User: The target is a WD40 repeat-like protein from Suillus luteus UH-Slu-Lm8-n1.

Target sequence: MPIKEMRGHTYDVRGVVHLPGGRRIVTCSWDGSLRLWDLESGAQIGEDWRDDEAKKAGVNNMALSPNGKTVVSGCWDGKVKLWDVKTGKVIQRWTGHTDVVTSVCWSADGDRVVSGSTDGTARVWNAKTGETILEIINQDRARVCVHGEILAR

Starting minibinder sequence: MSERTTPTIQVPIRFGPYKAVLTANRVERDGRTFYRVVLAVYDPETNETTLYYFEAKDLEEALEKAREILR

Predicted structure:
């Protein structure tokens, strides 16, 4: 099978998630967008996913919820954002971090999200309400991002 | 059922001046296993990212193809 090339992002792509079925992906970039792609055609599906409230904020990382319907992203504006995969729209913006959000991951049951930030903290969020359950200070952000499975039980 | 997928594997790759991320989604179809692989390559000279999509029989082949693209 020939290699397919897909272009559109104008900065680093920081994450790629494969949607259920494995035929579509979502990408996120420091260019401030997420994009949905069809792997068979190599084409972008629909418009870029952008947060109108943060038009110049890069996207640092993302994770797909266990049910495959929601993407969580960490952004340069200090927010953790939930995106509806079907519509490409921001459905929630969670505040609390005071600097760039560098990493995000879901718990295995989809009930919680963990985020890490250059503000020196990690946060555990209730995924339904966006409320902070726990704030961890002086955490090694690289460990949380790389070992997101610790919270996926 | 003709096709099953498992959680995505992500591998960051550094190669010379380029930054790349490889992701692979394991697919089981008709008793066979293969990987759907996306390699994202950022070129700092152009400020563009190219996404390369290919299939591989195993992760060793995926990494070989990624190295060929990054050469």
């Amino acid at each position: 099978m020939p290699i397919k090339e897909m272009r559109g992002h104008t900065y680093d792509v920081r994450g790629v998630v494969h949607l259920p079925g494995g035929r579509r992906i979502v990408t996120c970039s420091w260019d401030g967008s997420l994009r949905l792609w069809d792997l068979e055609s190599g084409a972008q599906i629909g418009e870029d996913w952008r947060d109108d409230e943060a038009k110049k904020a890069g996207v640092n990382n993302m994770a797909l919820s266990p049910n495959g319907k929601t993407v969580v992203s960490g952004c340069w504006d200090g927010k953790v954002k939930l995106w509806d995969v079907k519509t490409g729209k921001v459905i929630q913006r969670w505040t609390g971090h005071t600097d760039v959000v560098t990493s995000v991951c879901w718990s295995a049951d989809g009930d919680r999200v963990v985020s890490g930030s250059t503000d020196g903290t990690a946060r555990v969020w209730n995924a339904k309400t966006g409320e902070t359950i726990l704030e961890i200070i002086n955490q090694d952000r690289a460990r949380v991002c790389v070992h997101g499975e610790i919270l996926a039980r | 059922m003709s096709e099953r997928t498992t959680p995505t594997i992500q591998v960051p790759i550094r190669f010379g001046p380029y930054k790349a991320v490889l992701t692979a989604n394991r697919v089981e179809r008709d008793g066979r296993t293969f990987y759907r692989v996306v390699l994202a390559v950022y070129d700092p000279e152009t400020n563009e990212t190219t996404l390369y999509y290919f299939e591989a029989k195993d992760l060793e082949e995926a990494l070989e193809k990624a190295r060929e693209i990054l050469r």

The structures and binding effects discussed here are inferred by computation, not measured.

What happens when the binder takes A24R, E48G and L51F together?

Advisor: This variant is predicted to weaken binding greatly, so the starting design remains the template, the best design so far. There, binder A24 grazes target H18, E48 forms a salt bridge with target R7, and L51 nestles against target M6, T27 and W37. The variant cannot be placed reliably on the target, and no single mutation can be blamed.

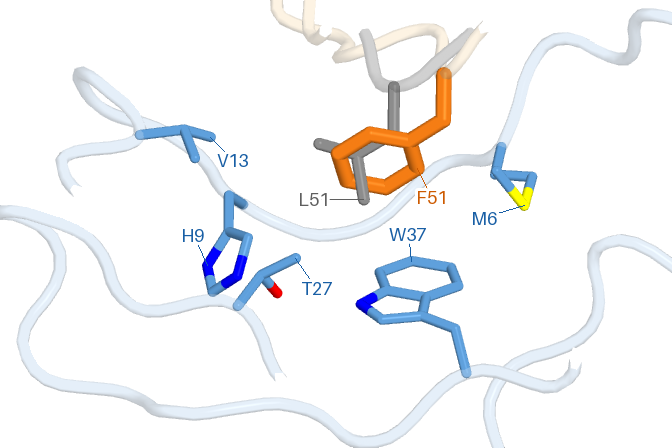
L51F with target M6, H9, V13, T27 and W37, showing the old side chain in gray, the new in orange and target residues in blue. Each close-up shows one of several predicted models, with close polar atoms joined by dashes; the text goes by what most predictions agree on, which may be fewer bonds.

User: What about N25K?

Advisor: It is expected to enhance affinity and joins the template. Both side chains rest against target H18 from strand 2. Binder R36 gains contact with target H18, and T49 with target H9, while some polar links disappear, including the salt bridge from binder E3 to target R23. This exchange does not clearly explain the gain.

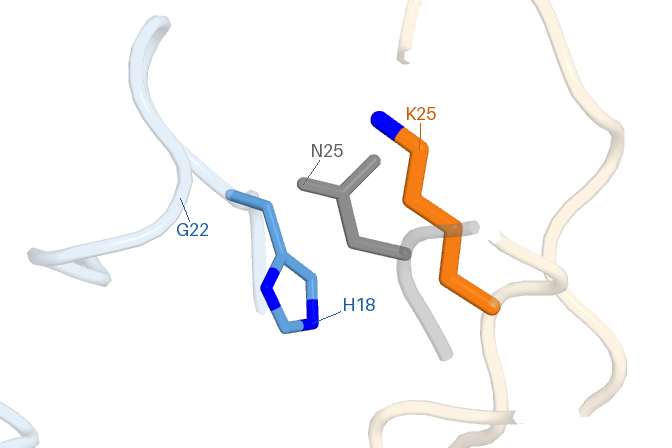
N25K with target H18 and G22.

User: How does Y53H fare?

Advisor: It is predicted to be severely damaging and is dropped. Binder Y53, on strand 4, lies against target M1, K4 and L39 and shares a backbone hydrogen bond with K4. Histidine yields no dependable model of the complex, leaving the cause uncertain; its polar ring may suit these largely nonpolar surroundings poorly.

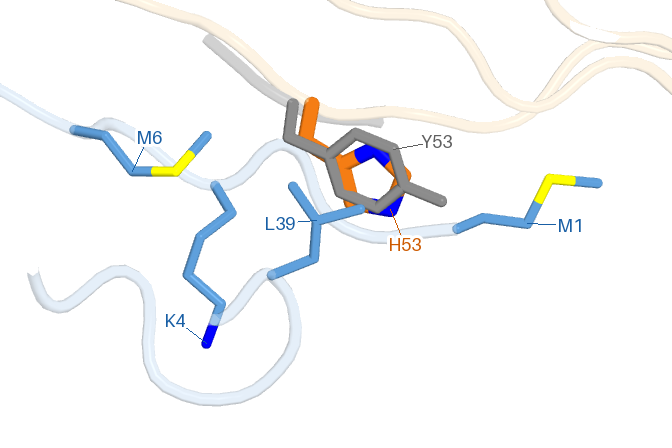
Y53H with target M1, K4, M6 and L39.

User: And K19R?

Advisor: This mutation is predicted to strengthen binding and is carried forward. Lysine and arginine both form a salt bridge from strand 2 to target D12. Arginine's broad guanidinium group may engage the carboxylate better, although the contacts show no difference.

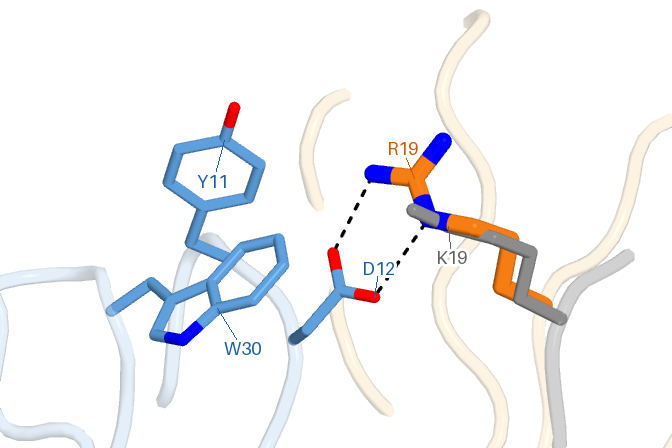
K19R with target Y11, D12 and W30.

User: What does R19E do at the same position?

Advisor: It is expected to reduce affinity, so the template keeps R19. The salt bridge to target D12 vanishes, as does the hydrogen bond from binder Q10 to the backbone of target R14. Glutamate finds no lasting partner, which suggests that the acidic D12 favors a positive neighbor.

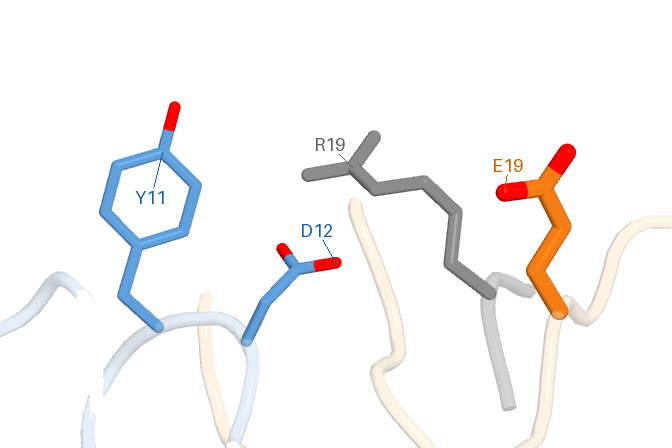
R19E with target Y11 and D12.

User: What is the prediction for I13L?

Advisor: It is predicted to be tolerated, without benefit, and the template stands. Neither side chain at this strand 1 position stays in contact with the target.

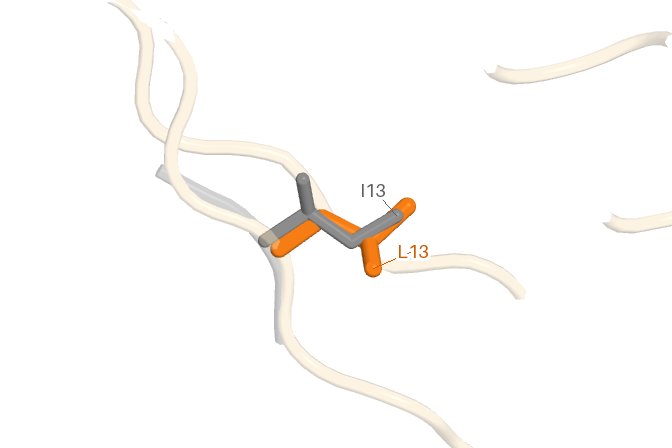
I13L, with no target residue near enough to draw.

User: How about Y42R?

Advisor: Weaker binding is predicted, and Y42 stays. On strand 3, tyrosine lies along target T10, Y11 and D12. Arginine loses T10 and forms a salt bridge with D12, while binder R19 loses its own. The arginines may compete for one carboxylate, and new contacts between binder N47 and target Y11 apparently do not compensate.

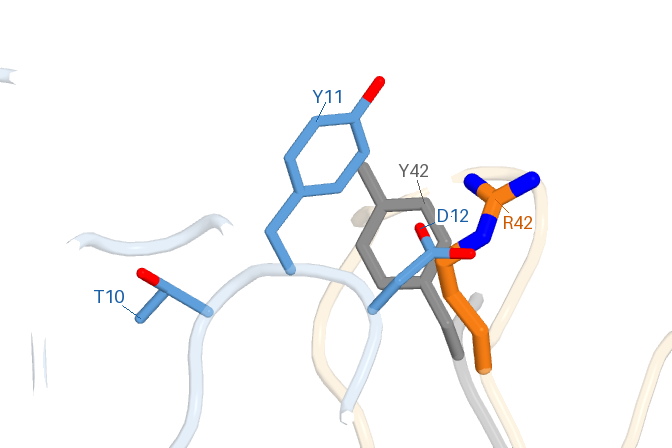
Y42R with target T10, Y11 and D12.

User: What follows from V38S?

Advisor: It is expected to reduce affinity sharply and is discarded. Serine, like valine, touches target V16 from strand 3, but binder T23, K25 and R36 lose contact with target V16, H18 and G22, respectively. A small polar group probably supports this hydrophobic patch poorly, loosening its neighbors.

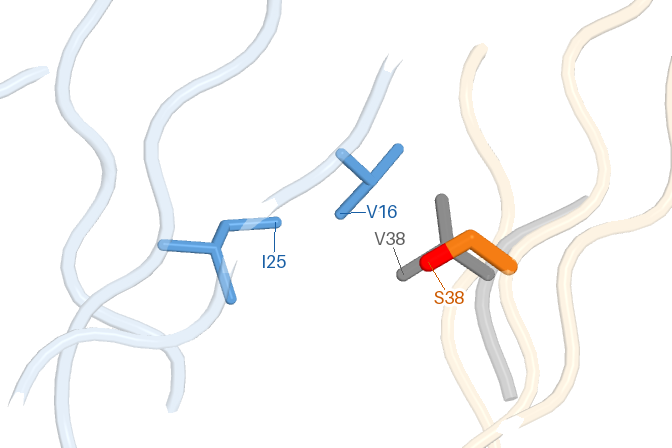
V38S with target V16 and I25.

User: And V38I?

Advisor: Predicted affinity is essentially unchanged, so the template retains valine. Isoleucine keeps the contact with target V16 and also reaches target I25. The site appears to accept either branched hydrophobic residue without rewarding the extra carbon.

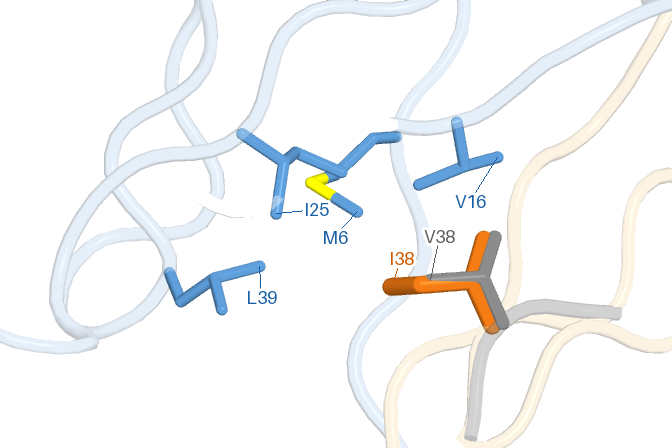
V38I with target M6, V16, I25 and L39.

User: What does E55Y do?

Advisor: It is predicted to be neutral and is not adopted. Glutamate and tyrosine both lean against target M1 from strand 4, suggesting that this contact depends little on charge.

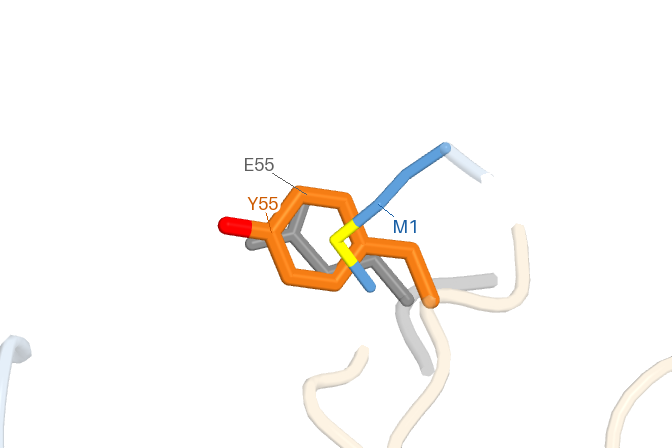
E55Y with target M1.

User: How do T5S, T23F and K57D fare together?

Advisor: The combination is predicted to be advantageous and becomes the template. On strand 2, T23 touches only target V16, whereas F23 spreads across target V13, R14, G15 and V16. Binder Q10 loses its hydrogen bond to the backbone of target R14. Binder loop positions 5 and 57 make no persistent target contact before or after. The ring's wider coverage is a plausible explanation, but no variant isolates it.

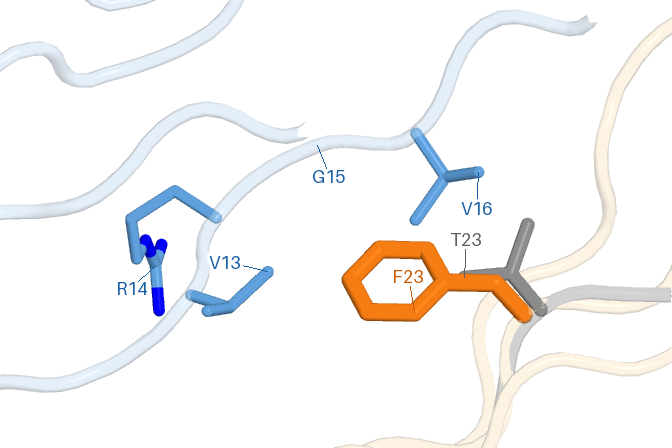
T23F with target V13, R14, G15 and V16.

User: What about S5A?

Advisor: No appreciable change in affinity is expected, and S5 remains. With or without its hydroxyl, this loop residue has no stable partner on the target.

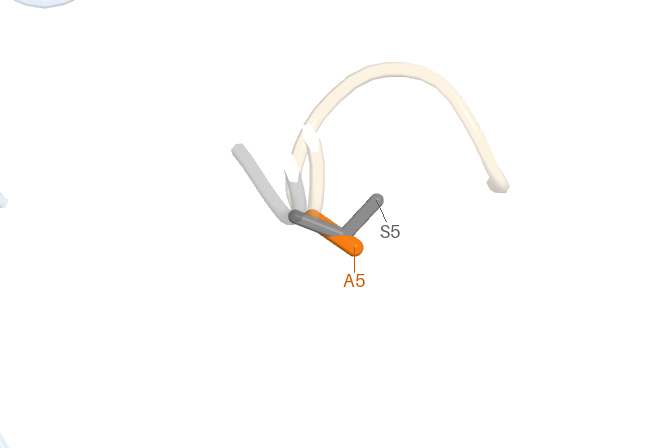
S5A, with no target residue close enough to show.

User: What happens with R4L, L51F and Y52D?

Advisor: Together they are predicted to weaken binding substantially, and none is kept. Binder L4 gains a contact with target P20. F51 keeps target M6, T27 and W37 but trades V13 for I25, while D52 meets target K4 instead of I3 and E5. The backbone hydrogen bond of binder Y53 moves from target K4 to I3. This suggests disturbed pairing along strand 4, though the mutations' effects cannot be separated.

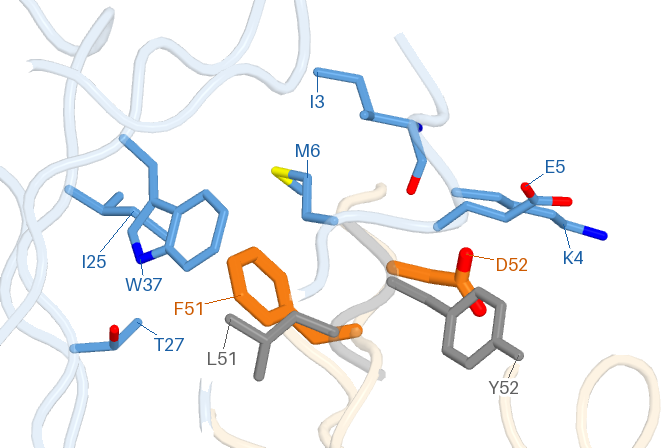
L51F and Y52D with target I3, K4, E5, M6, I25, T27 and W37.

User: And V38L, E48N and L51Y?

Advisor: This variant is predicted to be highly damaging, leaving the template as it is. Binder L38 still touches target V16, and position 48 remains marginal to the interface. Y51 loses target T27 and reaches target R7 and H9, hydrogen bonding to the H9 backbone. An aromatic ring may fit leucine's pocket poorly, but each variant that puts one there carries other mutations too.

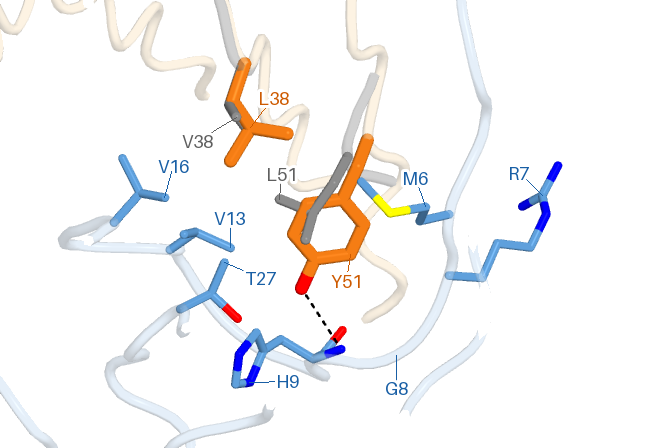
L51Y and V38L with target M6, R7, G8, H9, V13, V16 and T27.

User: How does E3Q compare?

Advisor: Predicted binding stays about level, so E3 is retained. This loop glutamate only brushes target L19, G21 and G22, and glutamine holds no lasting contact, so there seems little to lose.

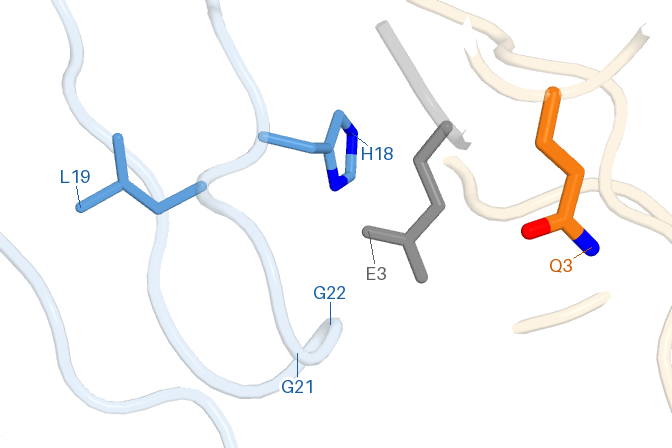
E3Q with target H18, L19, G21 and G22.

User: What about R4K, Y53A and E55D?

Advisor: They are predicted to be tolerated, with no gain, and the template is unchanged. Binder position 4 still has no regular target contact, and D55 still meets target M1. A53 gives up target M1 and L39 but preserves the backbone hydrogen bond with target K4. In this combination the tyrosine ring appears dispensable, so its loss alone is unlikely to explain Y53H.

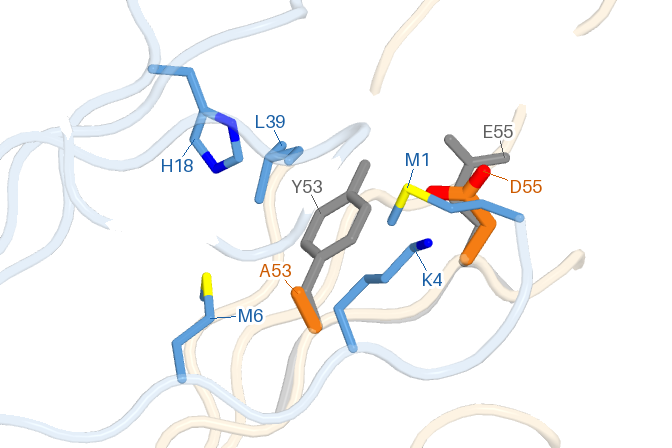
Y53A and E55D with target M1, K4, M6, H18 and L39.

User: Which design is best overall?

Advisor: The template carrying T5S, K19R, T23F, N25K and K57D, which is predicted to bind far more strongly than the starting design.

Its sequence: MSERSTPTIQVPIRFGPYRAVLFAKRVERDGRTFYRVVLAVYDPETNETTLYYFEADDLEEALEKAREILR

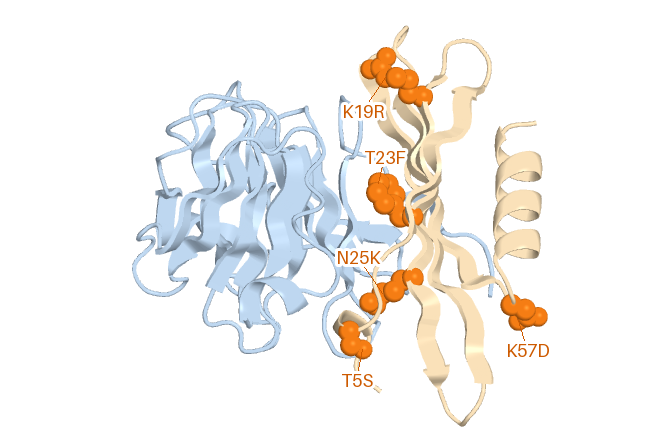
The whole final complex, with the target in pale blue, the binder in pale orange and side chains that differ from the start as orange spheres.

User: What does this target want from a binder?

Advisor: The predictions favor a strand paired along the target's backbone, with binder T49, L51 and Y53 hydrogen bonding to target H9, M6 and K4, respectively. Beside it, they favor hydrophobic side chains: leucine at 51 against target M6, V13, T27 and W37, valine or isoleucine at 38 against target V16, and probably phenylalanine at 23 across target V13 to V16. They also prefer arginine at 19 facing target D12, tyrosine at 42 along target T10 to D12, and lysine at 25 beside target H18.

Binder positions 3, 5, 13 and 55 appear permissive. The predictions argue against glutamate at 19, serine at 38, arginine at 42 and histidine at 53. Aromatic residues at 51 and aspartate at 52 also look unfavorable, though that evidence comes only from combined mutations.